User: How can a small helical binder hold on to a sheet with exposed aromatic rings, flanked by a greasy helix and charged loops? The target is a CHRD domain-containing protein from Deinococcus.

Target sequence: MQARTLILGVFSLILASCAQQVPAGTSGLFAKLQGSNVVPAVTTDAWGYANATLNGTDLNITGAFYRLSGKATSIELRQAKVGSNGGTVVCTLDIPEASREAKTGSFGKLCTAKDHGIQEDLVKTGNYYITVNTAANPAGEIRGQLGYE

Starting binder: MEEDVRRFKRYLRRFERIYERTGSEYILEAIYDLQVVLMNINNLKLVVRLLKYIVNALEDALPSLGGDPEFRRIYREIKRAYREYKRRLSQ

In silico complex, binder last:
Amino acid sequence: MQARTLILGVFSLILASCAQQVPAGTSGLFAKLQGSNVVPAVTTDAWGYANATLNGTDLNITGAFYRLSGKATSIELRQAKVGSNGGTVVCTLDIPEASREAKTGSFGKLCTAKDHGIQEDLVKTGNYYITVNTAANPAGEIRGQLGYE
Amino acid sequence: MEEDVRRFKRYLRRFERIYERTGSEYILEAIYDLQVVLMNINNLKLVVRLLKYIVNALEDALPSLGGDPEFRRIYREIKRAYREYKRRLSQ
Repeated sequence: MQARTLILGVFSLILASCAQQVPAGTSGLFAKLQGSNVVPAVTTDAWGYANATLNGTDLNITGAFYRLSGKATSIELRQAKVGSNGGTVVCTLDIPEASREAKTGSFGKLCTAKDHGIQEDLVKTGNYYITVNTAANPAGEIRGQLGYE
Repeated sequence: MEEDVRRFKRYLRRFERIYERTGSEYILEAIYDLQVVLMNINNLKLVVRLLKYIVNALEDALPSLGGDPEFRRIYREIKRAYREYKRRLSQ
């Protein structure tokens, strides 16, 4: 079944953000995505992560998910403190074509919505999270709060 | 950093060849982790963290791939890279 060829182009679809990297040695934002962080908690073998860089009100996010129960129906940045669910989506993240039907894949977005600016003080206090939603878990299968490392 | 980029691109191509041959889900995880490394090459803390994730995935692959010489070589090289980059982070 595996095409013997190439795959490189497919795996590289989330590269658009690299030009905005912070200098070496500068900490970025990170979230480990786990079912135990969902509210209420989800038992799953799935996990993942997101990393992000904040520049002004723009948030450049990249990440991966592994072993979801089914395809991701959406991947979202939301605002809420740990243990609470956010009411509105701050930014819907892009899932590259190769990952849209997959249980393991990547995602990313430069969240630049003019009306959805990121507030650095809320970032510093852990008030933004990433959630990967699936049909079995439409409110999230895995989740993690973005925090500075 | 250009040297680091070339190094990780070589690892990526080698993992892709192993994945084509084996279909290992653990190798697929390493591939996605390396793609994130390449997109964030200047974030040393993230690179070290993701190299650790790659090491863990390859260790999970040992029962099925430990007899494969190409896998054993890249596994040793990744562990060495992890130790090298971890040392950079502590300096």

Advisor: It has to cover nonpolar surface without stranding polar groups. The structures and binding effects here are a model's predictions, not measurements. Each mutant is compared with the parent, the best binder so far.

User: Binder Gln35 lies against target Phe11 and hydrogen-bonds to its backbone. Would glutamine 35 to lysine help or hurt?

Advisor: Neither, really, by prediction. Lysine finds no steady partner, and contacts from binder Ile31 to target Phe11 and binder Met39 to target Cys18 also go. These contacts seem dispensable.

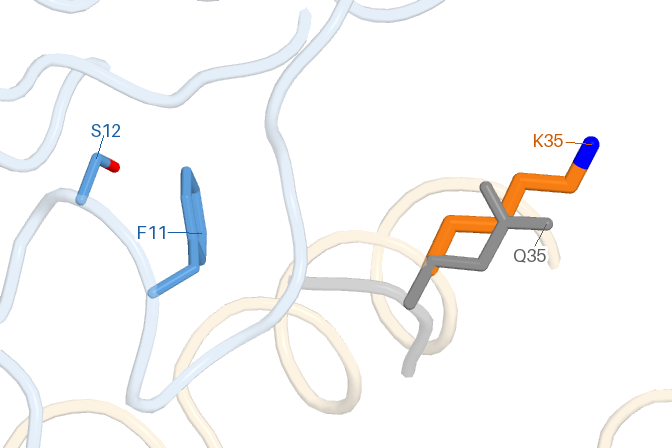
Glutamine 35 to lysine near target Phe11 and Ser12, with the old side chain gray, the new one orange and target residues blue. These views use one predicted model apiece and draw its polar contacts as dashes; the discussion ignores those that don't recur across predictions.

User: Binder Leu28 rests on target Thr104. Would leucine 28 to valine tighten or loosen the grip?

Advisor: Loosen it, in the model. Valine only grazes Thr104, probably because it is too short. New contacts elsewhere, including a salt bridge from binder Asp60 to target Arg67, don't compensate.

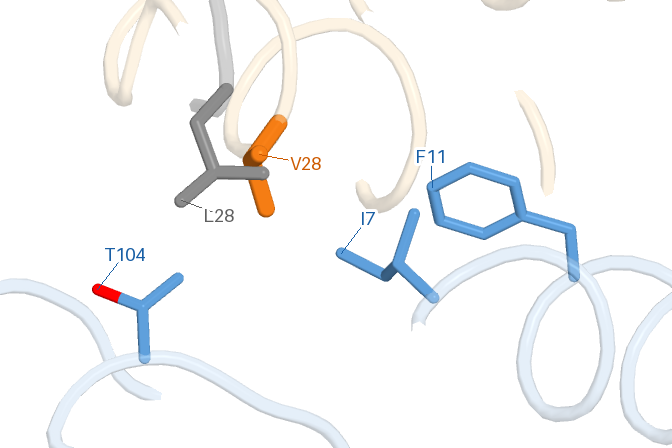
Leucine 28 to valine, with target Ile7, Phe11 and Thr104.

User: Take glutamate 29 to phenylalanine, valine 36 to tyrosine and methionine 39 to isoleucine together. On the target, Glu29 touches Tyr66 and pairs with Arg67, Val36 meets Tyr49, and Met39 meets Cys18 and Thr62. Stronger or weaker?

Advisor: Much weaker, as predicted, with no reliable placement on the target. Losing the salt bridge or crowding the sheet with tyrosine could be responsible, but no mutation is isolated.

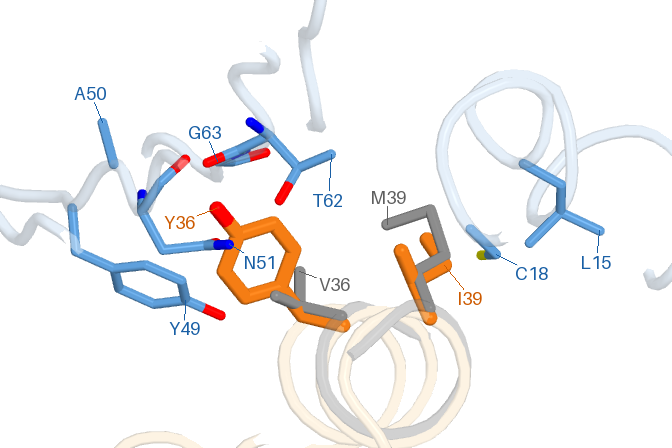
Methionine 39 to isoleucine and valine 36 to tyrosine, overlaid on the parent's pose near target Cys18, Tyr49 and Thr62.

User: Binder Tyr53 lies against target Phe30, Trp47 and Tyr49. Before I order tyrosine 53 to leucine, does it hurt binding?

Advisor: Yes, predicted binding suffers badly. Leucine keeps Trp47 and Tyr49 but loses Phe30. Its branched shape may suit this aromatic patch poorly, though the contacts alone don't establish that.

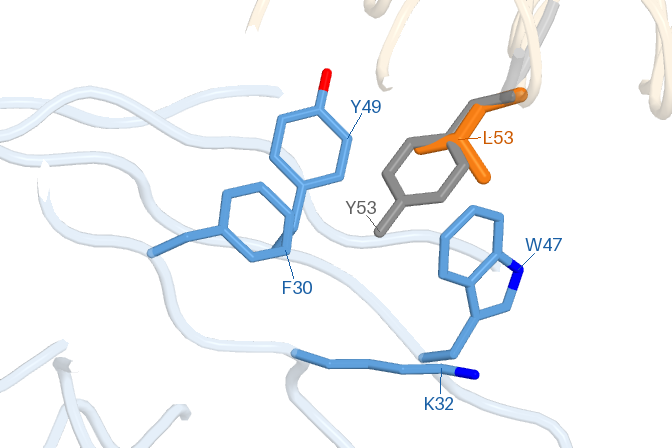
Tyrosine 53 to leucine, with target Phe30, Trp47 and Tyr49.

User: Binder Leu12 has no steady contact, Glu20 touches target Arg4, and Lys45 hydrogen-bonds to the backbone of target Glu149. Does combining leucine 12 to glutamate, glutamate 20 to lysine and lysine 45 to valine reduce binding?

Advisor: Yes, it reduces modelled binding. None of the new residues holds a contact, and the binder shifts, losing its packing against target Phe11 and Cys18. Lysine may repel Arg4, and valine has no side-chain hydrogen-bond donor, but the blame can't be divided.

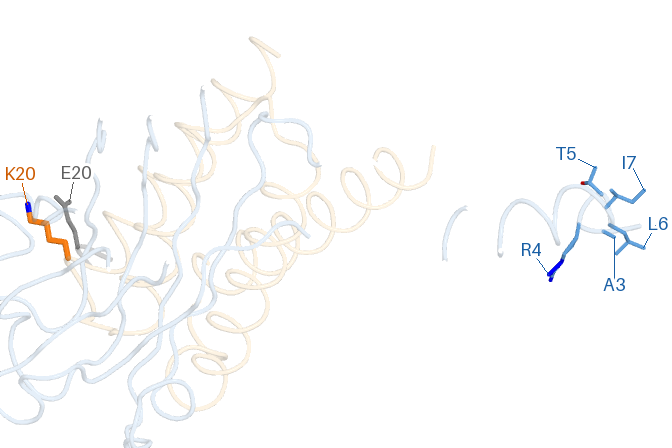
Glutamate 20 to lysine, with target Ala3 through Ile7.

User: Binder Leu50 sits against target Tyr49. Tell me whether leucine 50 to aspartate improves affinity.

Advisor: No, predicted affinity drops sharply, and the docking becomes uncertain. Pressing a carboxylate against an aromatic ring probably costs it water without offering a compensating partner.

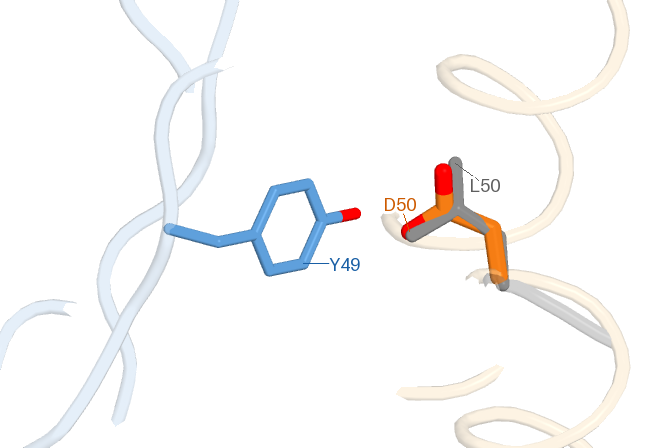
Leucine 50 to aspartate, overlaid on the parent's pose beside target Tyr49.

User: Binder Leu46 contacts target Phe30 and Asn51. Would leucine 46 to threonine help or hurt?

Advisor: Help, the model says, so this becomes the parent. Threonine gives up Phe30, keeps Asn51 and hydrogen-bonds to target Glu149. A small hydroxyl-bearing residue may suit this polar edge. Elsewhere, binder Tyr19 meets target Arg4, while binder Asn40 loses its hydrogen bond to Asn51 and Met39 leaves target Cys18.

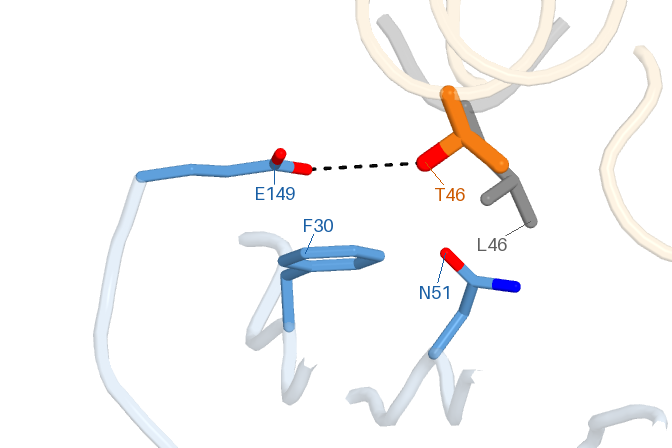
Leucine 46 to threonine, with target Phe30, Asn51 and Glu149.

User: Binder Leu34 has no steady contact, Val36 meets target Tyr49, and Lys45 bonds to the backbone of target Glu149. Would leucine 34 to isoleucine, valine 36 to isoleucine and lysine 45 to arginine together tighten or loosen the grip?

Advisor: Tighten it, by prediction, and all three carry forward in the new parent. Ile36 reaches target Gly63 and Ala64 as well as Tyr49, Arg45 lies against Glu149, and Ile34 stays off the target. Binder Glu29 gains a backbone hydrogen bond with target Tyr66. An extra carbon may fill space over the small sheet residues, but the credit belongs to the set.

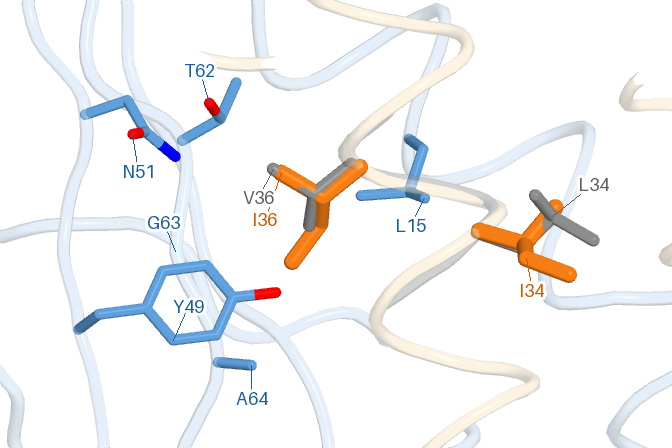
Valine 36 to isoleucine and leucine 34 to isoleucine, with target Tyr49, Gly63 and Ala64.

User: Binder Glu20 now has a backbone hydrogen bond with target Arg4. Is the glutamate 20 to aspartate mutant stronger or weaker?

Advisor: Neither, it is predicted to be about on par, so the parent stays. The shorter acid has no lasting contact, suggesting that this bond contributes little.

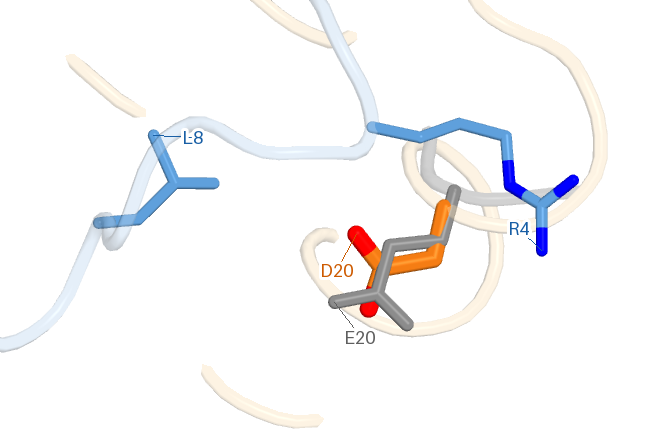
Glutamate 20 to aspartate, with target Arg4 and Leu8.

User: Binder Arg14, Ile31 and Ser64 have no steady target contacts in this parent. Before I order arginine 14 to methionine, isoleucine 31 to alanine and serine 64 to glutamate together, do they hurt binding?

Advisor: No, the computed effect is essentially neutral. The replacements also stay clear of the target, which probably explains it, although binder Ile36 slips off target Ala64.

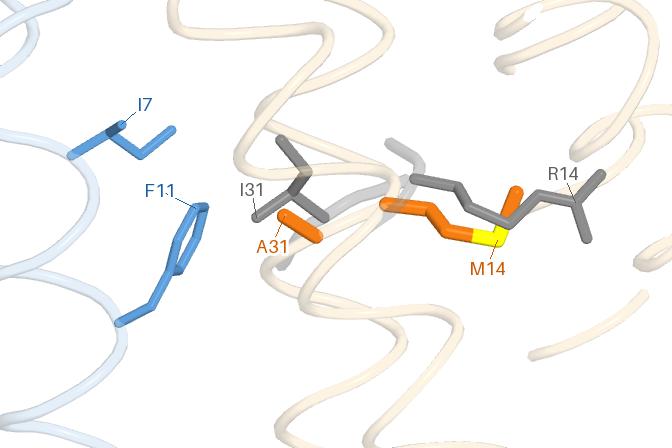
Isoleucine 31 to alanine and arginine 14 to methionine, with target Ile7 and Phe11.

User: Binder Tyr19 touches target Ile7, Gln35 touches target Phe11, and Met39 reaches target Leu15, Ala19 and Thr62. Does combining tyrosine 19 to lysine, glutamine 35 to isoleucine and methionine 39 to valine reduce binding?

Advisor: Yes, predicted binding falls steeply, leaving no convincing bound arrangement. Valine lacks methionine's reach and lysine brings charge to a greasy helix, but either explanation is a guess.

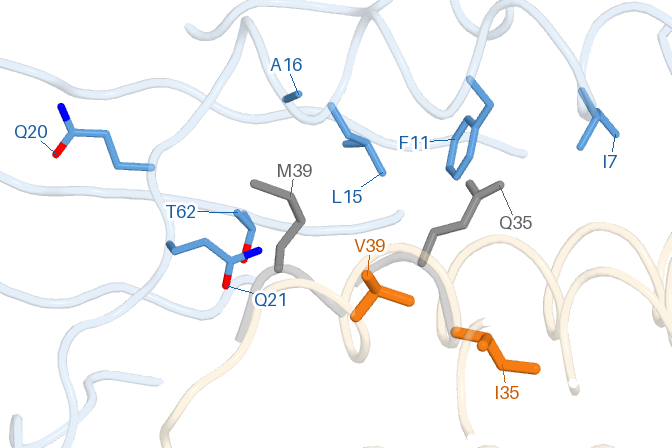
Methionine 39 to valine and glutamine 35 to isoleucine, overlaid on the parent's pose near target Phe11, Leu15 and Thr62.

User: Binder Ile31 has no steady contact, Arg45 meets target Glu149, and Leu50 meets target Tyr49. Tell me whether isoleucine 31 to leucine, arginine 45 to glutamine and leucine 50 to phenylalanine together improve affinity.

Advisor: No, expected affinity drops greatly, and the model can't place the binder with confidence. Phenylalanine may crowd Tyr49, and glutamine removes a positive charge beside Glu149. Their effects can't be separated.

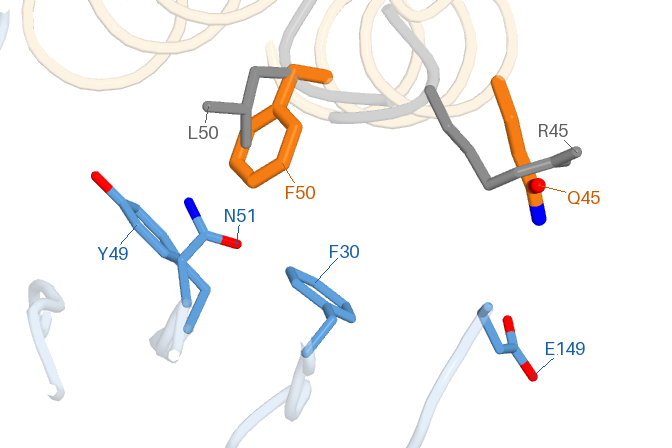
Leucine 50 to phenylalanine and arginine 45 to glutamine, with target Phe30, Tyr49 and Glu149.

User: Binder Gly23, in a loop, only brushes target Met1 and Arg4. Would glycine 23 to isoleucine help or hurt?

Advisor: Neither, in the prediction. Isoleucine merely skims target Ala3, so the added bulk probably buries little surface.

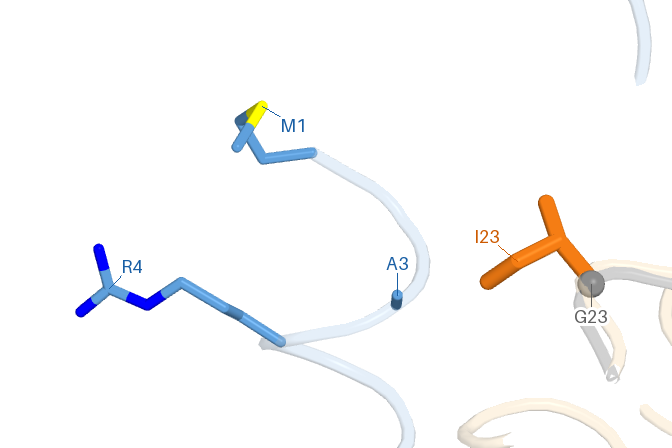
Glycine 23 to isoleucine, with target Met1, Ala3 and Arg4.

User: Binder Glu29 engages target Tyr66 and Arg67, Ile36 covers target Tyr49, Gly63 and Ala64, and Arg49 touches target Phe30 and salt-bridges to Glu149. Would glutamate 29 to isoleucine, isoleucine 36 to threonine and arginine 49 to proline together tighten or loosen the grip?

Advisor: Loosen it greatly, the model suggests, with no dependable docking. The set removes the charges behind both salt bridges, makes a greasy contact more polar and puts proline in a helix. Any of these could matter.

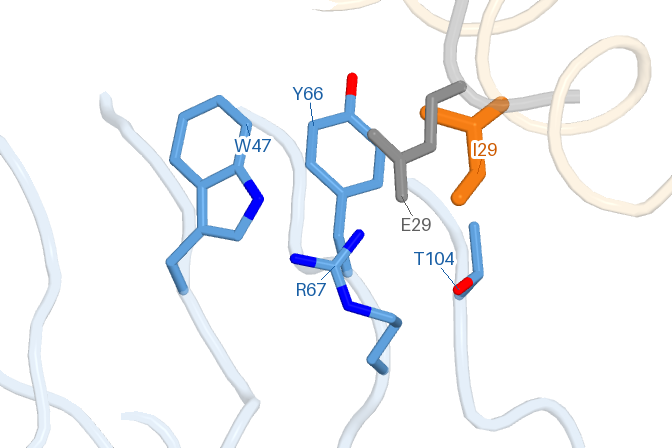
Glutamate 29 to isoleucine, overlaid on the parent's pose near target Tyr66 and Arg67.

User: Binder Tyr53 still lies against target Phe30, Trp47 and Tyr49. Is the tyrosine 53 to arginine mutant stronger or weaker?

Advisor: Far weaker, by prediction. Like leucine, arginine keeps Trp47 and Tyr49 but misses Phe30. Binder Glu29 also loses its hydrogen bond to target Tyr66, Tyr32 leaves that ring, and Ile36 leaves target Ala64. A poor fit here may disturb the neighboring helix.

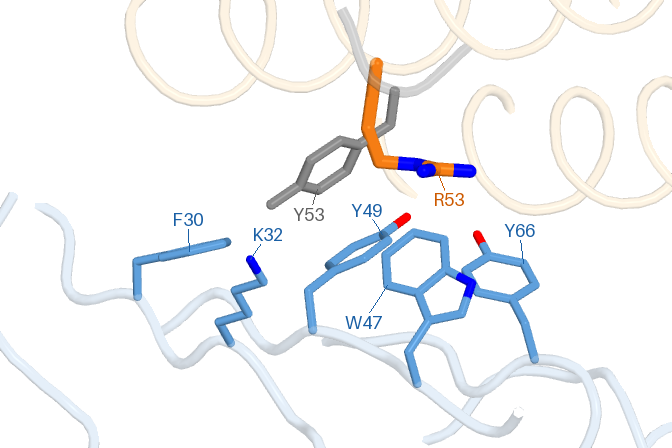
Tyrosine 53 to arginine, with target Phe30, Trp47, Tyr49 and Tyr66.

User: Before I order tyrosine 53 to threonine, at that same aromatic patch, does it hurt binding?

Advisor: No, it is predicted to be essentially neutral, and the parent stays. Threonine touches only target Trp47, so losing Phe30 can't by itself explain leucine and arginine. Perhaps a small residue is less disruptive than a larger, ill-fitting one, but the contacts don't settle it.

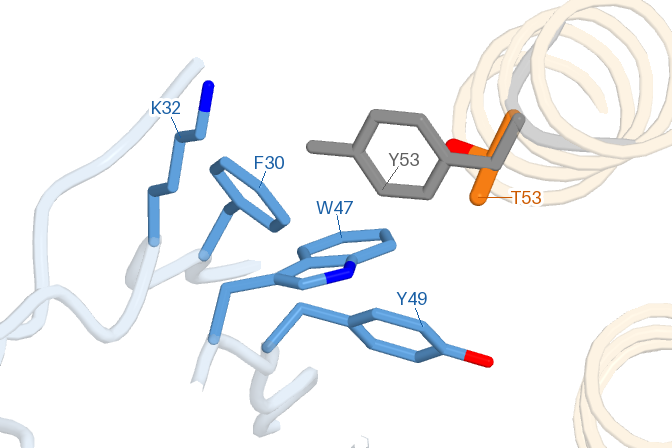
Tyrosine 53 to threonine, with target Phe30, Trp47 and Tyr49.

User: Does leucine 50 to tryptophan, where the binder meets target Tyr49, reduce binding?

Advisor: Yes, modelled binding falls sharply, and no credible placement emerges. Alongside aspartate and the phenylalanine-containing mutant, this suggests a snug, nonpolar spot unsuited to charge or large rings.

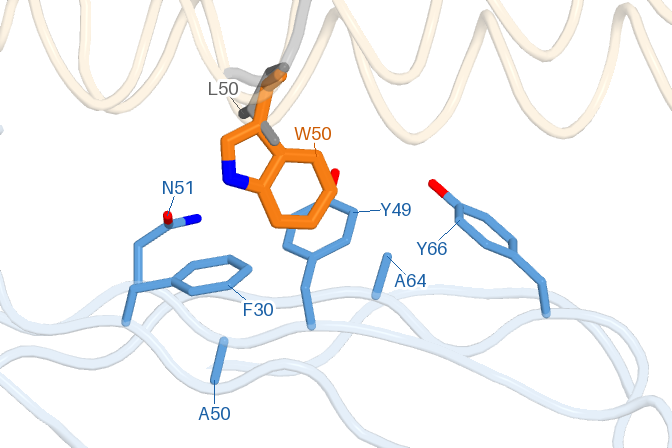
Leucine 50 to tryptophan, overlaid on the parent's pose near target Phe30, Tyr49 and Asn51.

User: Which design comes out best, and what does this target want?

Advisor: The best carries leucine 46 to threonine, leucine 34 to isoleucine, valine 36 to isoleucine and lysine 45 to arginine. It is predicted to bind better than the start, with a confidently modelled interface.

Final binder: MEEDVRRFKRYLRRFERIYERTGSEYILEAIYDIQIVLMNINNLRTVVRLLKYIVNALEDALPSLGGDPEFRRIYREIKRAYREYKRRLSQ

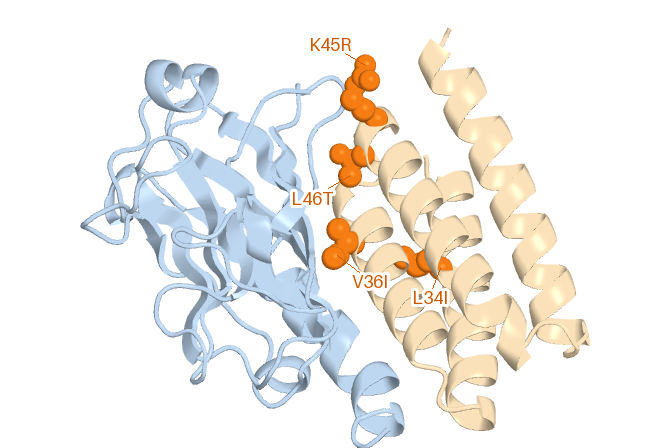
The final complex, with the target pale blue, the binder pale orange and side chains changed from the start as orange spheres.

The predictions favor medium-sized aliphatic residues around target Tyr49, namely binder Ile36 and Leu50, and leucine's reach at binder position 28 toward target Thr104. They favor small, polar threonine at binder position 46 beside target Asn51. Binder position 53, facing target Trp47, takes tyrosine or threonine.

Around this center, the best design keeps binder Tyr32 and Asp33 against target Tyr66, Met39 reaching target Leu15 and Thr62, Glu29 paired with target Arg67, and Arg45 and Arg49 beside target Glu149, though none is tested alone. Binder positions 20, 23, 31 and 35 look more forgiving. The predictions argue against shortening Leu28, putting leucine or arginine at position 53, and placing an acid or a bulky ring at position 50.